Side-chain replacements in a minibinder against a DUF7064 protein

The target is the DUF7064 domain-containing protein from Cryptosporangium aurantiacum.

Target sequence: MVLHGESSPVDCYAIRDRAWGPRRDHRQRRVGYAYGTASATSAFLAIFGLDTTGIDRVWSGYLMRDGVWAKLESGERRVDRDAAGRPAAVVIEARDELGRSLHASGTVVSRMAFTPYPSMLTWCGMTTWDFDGQQGWGEDQDVWSPRRWRREMIADRP

Starting binder sequence: HDEEYVVFVQVFKDEDGNEIISIFIPLNGKYVKILLFVNGDKVSAKISSAYDKDPEEIEESDFTEEELEIMRDVQKEVLKEVPNGKLFMMRVS

Backbone model:
């Protein structure tokens, strides 16, 4: 835990993520981006991409437990979807470089479509997370190209 | 501010290279999400999501003075850091 005595009213551990458009890889983009915090010393952030078997695998991220940060080394995201194919519940299982395990269970409580570019559709789901024996708040972002969304979510419907 | 908390920051660029910065702030057992629209030297802000609020109905009057001060302080700190790349998490006190 980091304590502040007399520093600025904002003392931040910044993990930065700049999204760039999928202009170079417009055919197959599918990304998961999830984060949550339960306290000033308990948080996670994970970025997922599909592996060759179609499973969301950790590309990068961090776990903070008891105020100790470490990079995520591996893990996966499993998503339960509503009738329209949007995330409703999310489970994350991951391991960090210190050998710690993350198991986060999320319930999506509201969703908003976010389309910062024509080639990007994101379901921004505000999520309650249960992890490390605590409950917290965060988000699960389910990122698609519109072409892939139509192919997989519309074509798979009976 | 007497308490520490973690915020999450994500940076997007639009087709013209303008930045959209998304900030998630946990507040008193709830949350707010703020979008900053950065165009050169100009910055505008919108509270895009809040606990138990319809996005179309969110107003500053829904928050205490202390909560608004936290939001302003976080925005100021985030804007100092944006030119240096992506942001994920910030611990704030």
């Amino acid at each position: 835990m980091v304590l502040h005595g007399e520093s600025s009213p904002v003392d931040c551990y910044a993990i930065r993520d700049r999204a760039w458009g999928p202009r170079r890889d417009h055919r197959q983009r599918r990304v998961g981006y999830a984060y949550g915090t339960a306290s000033a010393t308990s948080a996670f952030l994970a970025i997922f991409g599909l592996d060759t078997t179609g499973i969301d695998r950790v590309w990068s991220g961090y776990l903070m437990r008891d105020g100790v940060w470490a990079k995520l080394e591996s893990g996966e995201r499993r998503v339960d979807r509503d009738a329209a194919g949007r995330p409703a519940a999310v489970v994350i299982e991951a391991r960090d470089e210190l050998g710690r395990s993350l198991h986060a269970s999320g319930t999506v409580v509201s969703r908003m479509a976010f389309t910062p570019y024509p080639s990007m559709l994101t379901w921004c789901g505000m999520t309650t997370w249960d992890f490390d024996g605590q409950q917290g708040w965060g988000e699960d972002q389910d990122v698609w190209s519109p072409r892939r969304w139509r192919r997989e979510m519309i074509a798979d419907r009976p | 501010h007497d308490e520490e908390y973690v915020v999450f920051v994500q940076v997007f660029k639009d087709e013209d290279g303008n930045e959209i910065i998304s900030i998630f702030i946990p507040l008193n057992g709830k949350y707010v999400k703020i979008l900053l629209f950065v165009n050169g030297d100009k910055v505008s802000a919108k509270i895009s999501s809040a606990y138990d609020k319809d996005p179309e109905e969110i107003e500053e009057s829904d928050f205490t003075e202390e909560e608004l001060e936290i939001m302003r302080d976080v925005q100021k700190e985030v804007l100092k850091e944006v030119p240096n790349g992506k942001l994920f998490m910030m611990r704030v006190s």

All structures and binding effects described here are computed predictions, not laboratory measurements.

Trial 1. F8L with E81P produces much weaker predicted binding. In the parent, here the starting design, Phe8 on strand 1 lies against target Tyr35, Gly36 and Thr37, while the binder's loop residue Glu81 has no steady contact. The variant cannot be placed confidently. A flat ring may cover the surface over a glycine better than leucine does, though the proline could also contribute.

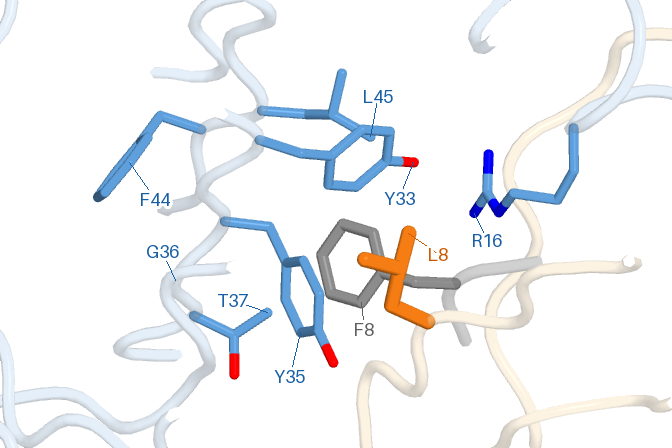
F8L, with the old side chain gray, the new one orange, and target residues including Tyr35, Gly36 and Thr37 blue. In every panel, a dashed line is a polar contact in that particular model; the text counts only contacts that most of the models share.

Trial 2. Carrying L87P and F88Y, the binder is expected to attach about as firmly as the parent. These strand 5 positions initially lack steady contacts. In a shifted pose, Pro87 meets target Ile15, Tyr88 meets target Ala14, and Arg91 forms a backbone hydrogen bond with target Asp11. The added contacts bring no evident benefit, and the parent stays.

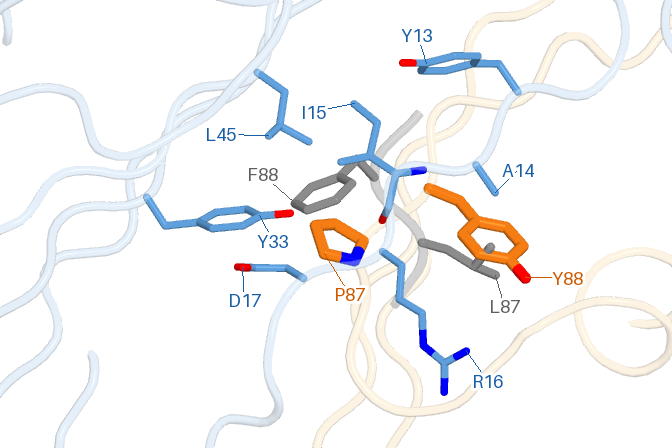
L87P and F88Y with target Tyr13, Ala14 and Ile15.

Trial 3. Predicted affinity for the R91G and V92A variant goes down. On strand 5, Arg91 only grazes target Met1 and Val2, while binder Val92 and both new residues have no steady partner. The binder shifts, and its Gly29 loses a backbone hydrogen bond to target Trp137. Glycine and alanine may support the strand less well.

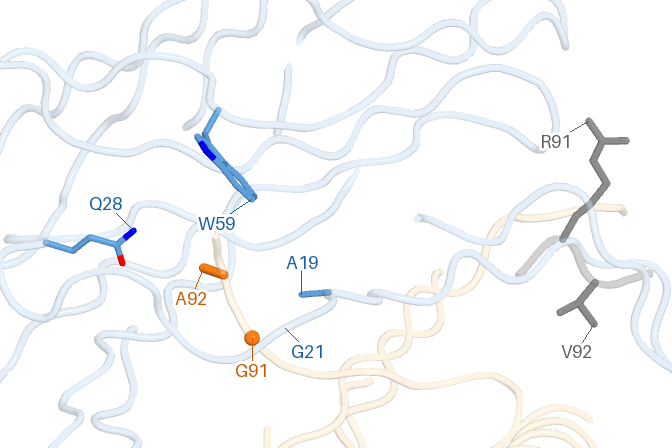
R91G and V92A, with the old binder overlaid on the new pose, and target Ala19, Gly21, Gln28 and Trp59.

Trial 4. For K86G with F88Y, the computed effect on binding is favorable. Binder loop position 86 has no steady contact before or after, and Tyr88 only brushes target Leu45. The pose shifts, taking Phe12 off target Met120. These contacts do not explain the gain, although a flexible glycine might help strand 5 settle. Both replacements enter the parent.

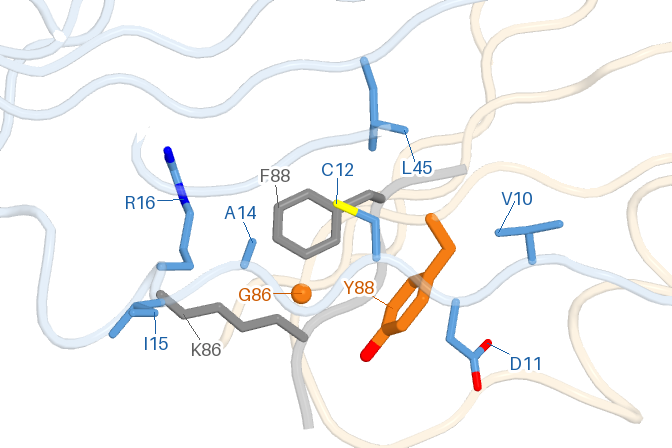
K86G and F88Y with target Ala14, Ile15 and Leu45.

Trial 5. In the model, F8L with F24M appears to leave the binder far worse at binding. The parent's Phe24, on strand 2, rests on target Tyr35, Met126, Trp137 and Gly138, beside the patch under binder Phe8. No reliable pose emerges without these rings. Both F8L variants so far suggest a need for aromatic coverage, but neither isolates that replacement.

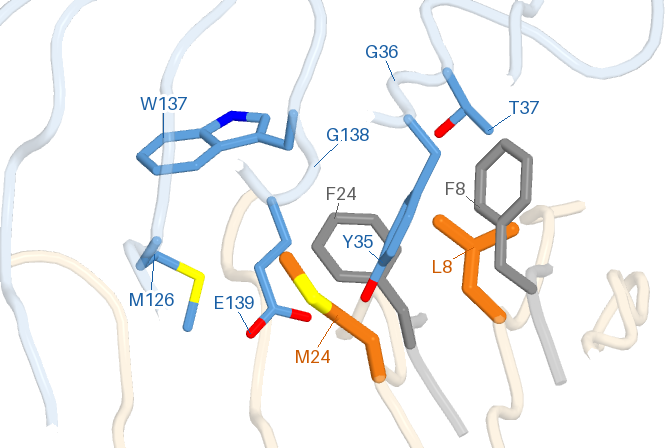
F8L and F24M with target Tyr35, Gly36, Met126 and Trp137.

Trial 6. What S49M and L87P produce is weaker predicted binding. On strand 4, Ser49 hardly reaches target Met126, whereas methionine contacts it along with target Ser110, Arg111 and Met112. The parent's Leu87 now sits against target Tyr35 and Leu45; proline keeps Leu45 but trades Tyr35 for Tyr33 as the pose moves. Proline's poor fit in a strand may outweigh the methionine's added packing.

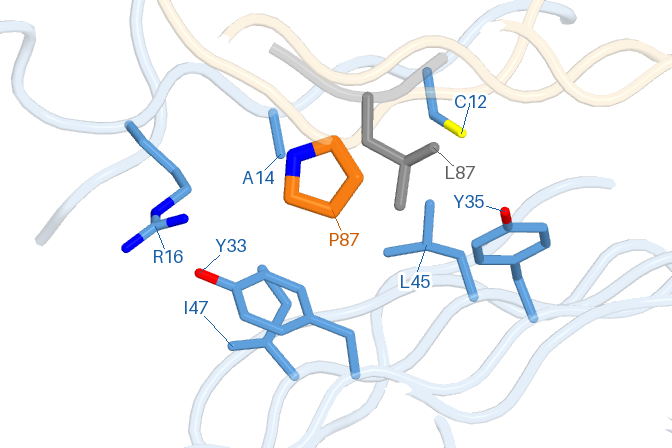
L87P with target Tyr33, Tyr35 and Leu45.

Trial 7. With Y31L and M89P, the binder is predicted to attach much less firmly. Binder loop position 31 keeps its contacts with target Met126 and Trp137. On strand 5, Met89 nestles against target Phe44, Leu45, Tyr62 and Trp69, and proline holds none of them. Losing that hydrophobic patch is a plausible cause, though the shifted binder also loses contacts from Gly29 and Tyr51 to target Trp137.

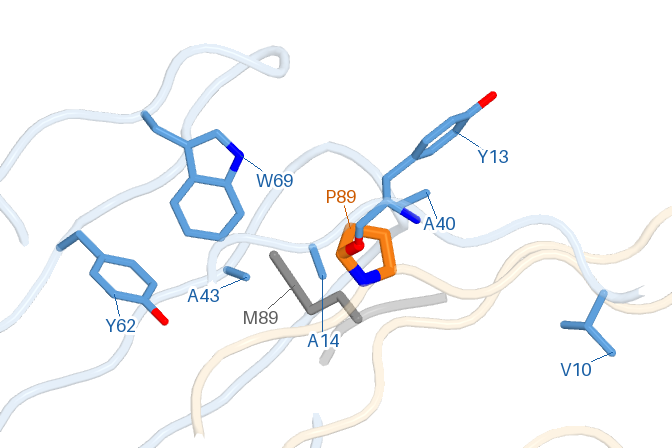
M89P with target Tyr13, Tyr62 and Trp69.

Trial 8. Predicted affinity for the Q10S and K33R variant drops sharply. Ser10 on strand 1 retains the hydrogen bond to target Gln141. Arg33 on strand 3 retains the salt bridge to target Glu139 but lacks lysine's packing against target Met126, and binder Gly29 loses its hydrogen bond. Side-chain length may matter as well as polar pairing, but the contacts do not fully explain so large a drop.

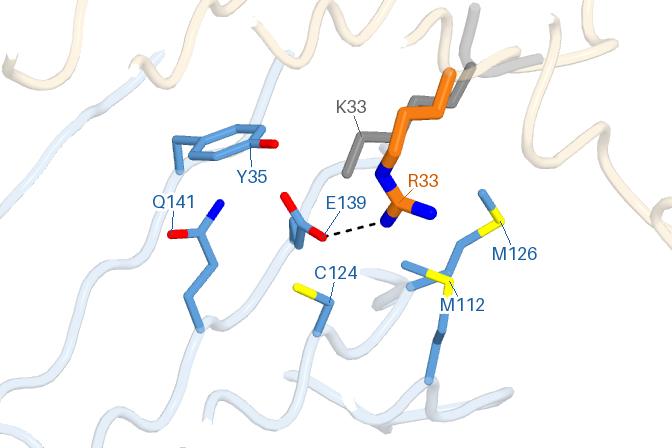
K33R with target Met126, Glu139 and Gln141.

Trial 9. For Q10N with P26Q, the computed verdict on binding is strongly unfavorable. The shorter Asn10 loses the hydrogen bond to target Gln141, probably for lack of reach. In a binder loop, Pro26 rests on target Thr37, whereas glutamine meets target Trp137 in a shifted pose. Either change could account for the loss.

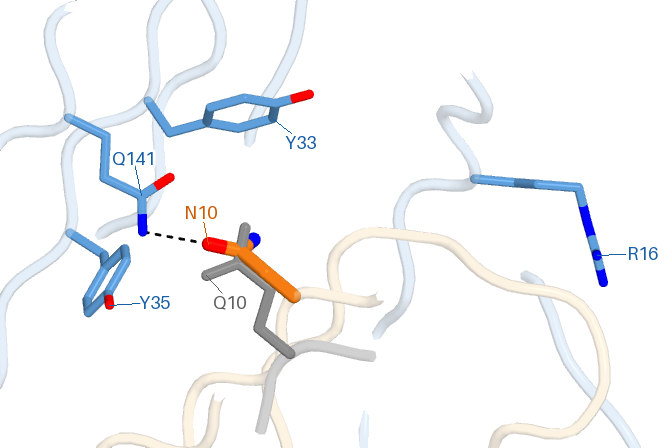
Q10N with target Tyr33 and Gln141.

Trial 10. As modelled, V6L with P55G leaves the binder worse at binding. Val6 on strand 1 fits against target Thr37, Ala40 and Ala43, but leucine only skims that area. The binder's loop residue Pro55 contacts target Met112, whereas glycine merely grazes target Trp137. The shifted pose may reflect a poorer fit for leucine, a looser loop, or both.

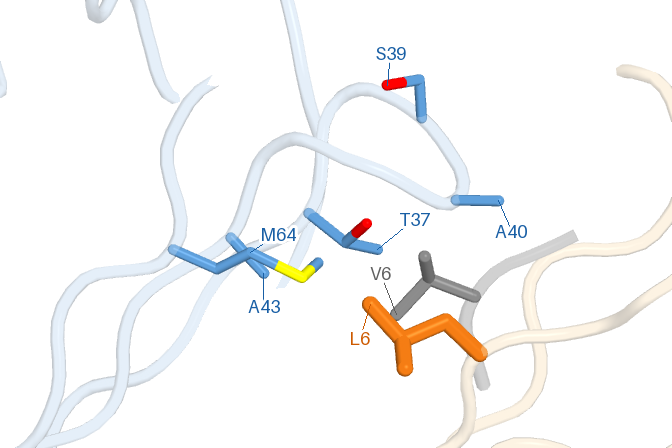
V6L with target Thr37, Ala40 and Ala43.

Trial 11. G29N with K33M produces weaker predicted binding. Met33 still lies against target Met126 but, being uncharged, cannot form the salt bridge to target Glu139. Asn29 in the binder loop loses glycine's backbone hydrogen bond to target Trp137. Each replacement removes a polar interaction, so their costs cannot be separated.

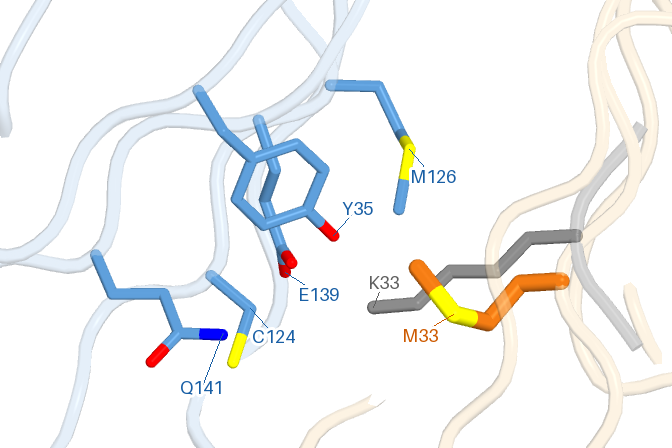
K33M with target Met126 and Glu139.

Trial 12. Carrying K33R and I70T, the binder is expected to hold less firmly. Arg33 pairs with target Glu139 but leaves target Met126, and the shifted binder loses backbone hydrogen bonds from Lys13 to target Tyr117 and from Gly29 to target Trp137. Position 70, in the binder's helix, has no steady target contact either way. Arginine's bulk may displace the binder, or threonine may disturb its fold.

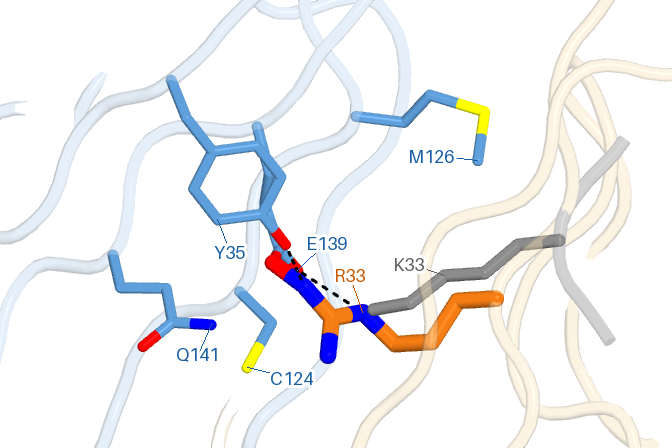
K33R with target Tyr35, Met126 and Glu139.

Trial 13. Predicted affinity for the E4K and P26V variant falls steeply. The binder's loop residue Glu4 lightly touches target Ala40, and lysine finds no steady partner. Val26 exchanges target Thr37 for Trp137, as glutamine did. Binder Val6 leaves target Ala40 and Ala43, and binder Phe8 leaves target Gly36. Proline may help keep strand 1 aligned, though the charge reversal could also matter.

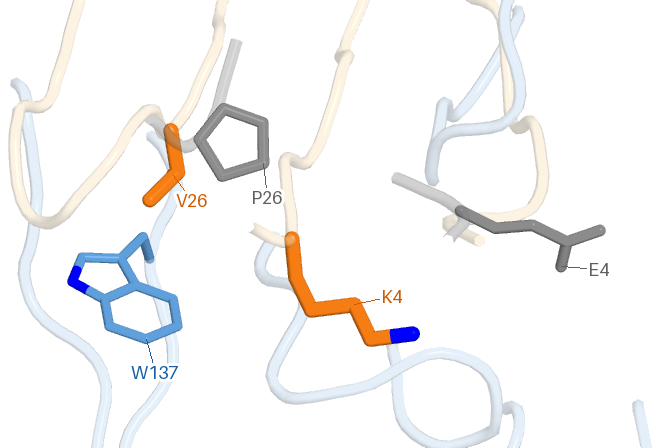
E4K and P26V, with the old binder overlaid on the new pose, and target Trp137.

Trial 14. For G86F with S93W, the predicted effect on binding is very unfavorable. Phe86 reaches target Leu3 where glycine had no steady contact, while the terminal Trp93 loses serine's faint contacts with target His4, Gly5 and Glu6. The pose shifts and binder Leu87 leaves target Leu45, suggesting that bulk at one end of strand 5 or the other unseats it.

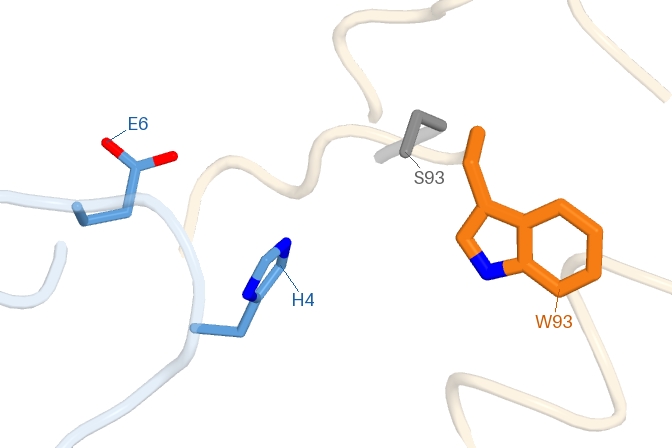
S93W with target His4 and Glu6.

Trial 15. In the model, Y31P with R91I appears to make the binder better at binding. Pro31 keeps tyrosine's contacts with target Met126 and Trp137, and Ile91, like arginine, only brushes the target around Ala40. The pose shifts, bringing Ile20 onto target Phe114 and Ser48 onto target Met112. Binder Gly29 loses its hydrogen bond and Lys33 leaves target Met126, so neither interaction seems essential. Proline may stiffen the loop, and isoleucine may suit the strand. Both replacements enter the parent.

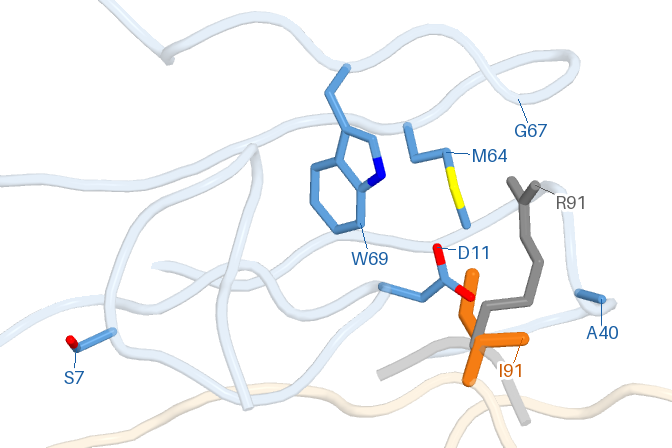
R91I with target Ala40, Met64 and Trp69.

Trial 16. What Q10M and L87V produce is weaker predicted binding. Met10 packs against target Tyr33 and Gln141 but gives up glutamine's hydrogen bond. The parent's Leu87 pairs its backbone with target Ile15 and contacts target Tyr35 and Leu45. In the shifted pose, valine contacts target Tyr33 and Leu45 without that pairing. The new packing apparently cannot offset the lost hydrogen bonds.

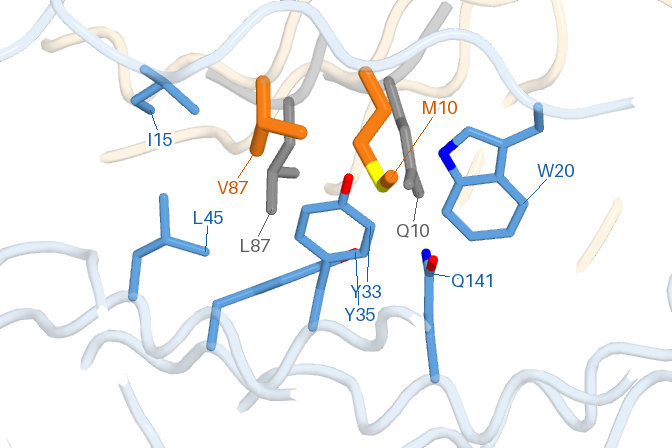
Q10M and L87V with target Ile15, Tyr33, Leu45 and Gln141.

The best design comes from trial 15 and carries Y31P, K86G, F88Y and R91I. It is predicted to bind far better than the start, with a confidently modelled interface.

Final binder sequence: HDEEYVVFVQVFKDEDGNEIISIFIPLNGKPVKILLFVNGDKVSAKISSAYDKDPEEIEESDFTEEELEIMRDVQKEVLKEVPNGGLYMMIVS

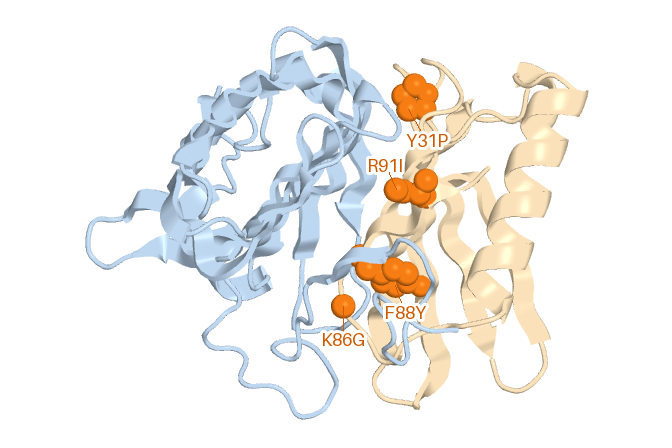
The final complex, with the target pale blue, the binder pale orange, and side chains that differ from the start as orange spheres.

The predictions favor a binder that lays hydrophobic side chains across the target's strands, although paired replacements make each positional preference an inference. Aromatic Phe8 and Phe24 cover the surface around target Tyr35, Gly36 and Gly138. Compact Val6 and Pro26 sit on target Thr37, and Pro31 suffices against target Met126 and Trp137. The favored polar partners are Gln10 for target Gln141 and Lys33 for target Glu139.

Along strand 5, the predictions favor Leu87 and Met89, whose backbones pair with target Ile15 and Tyr13 and whose side chains reach target Tyr35, Leu45 and Trp69. Binder Gly86 precedes them, and Tyr88 rests on target Ala14. The predictions argue against proline at binder positions 87 and 89, bulky aromatics at both ends of that strand, removing the rings at 8 and 24, replacing Pro26, and changing the length or polarity of the side chains at 10 and 33.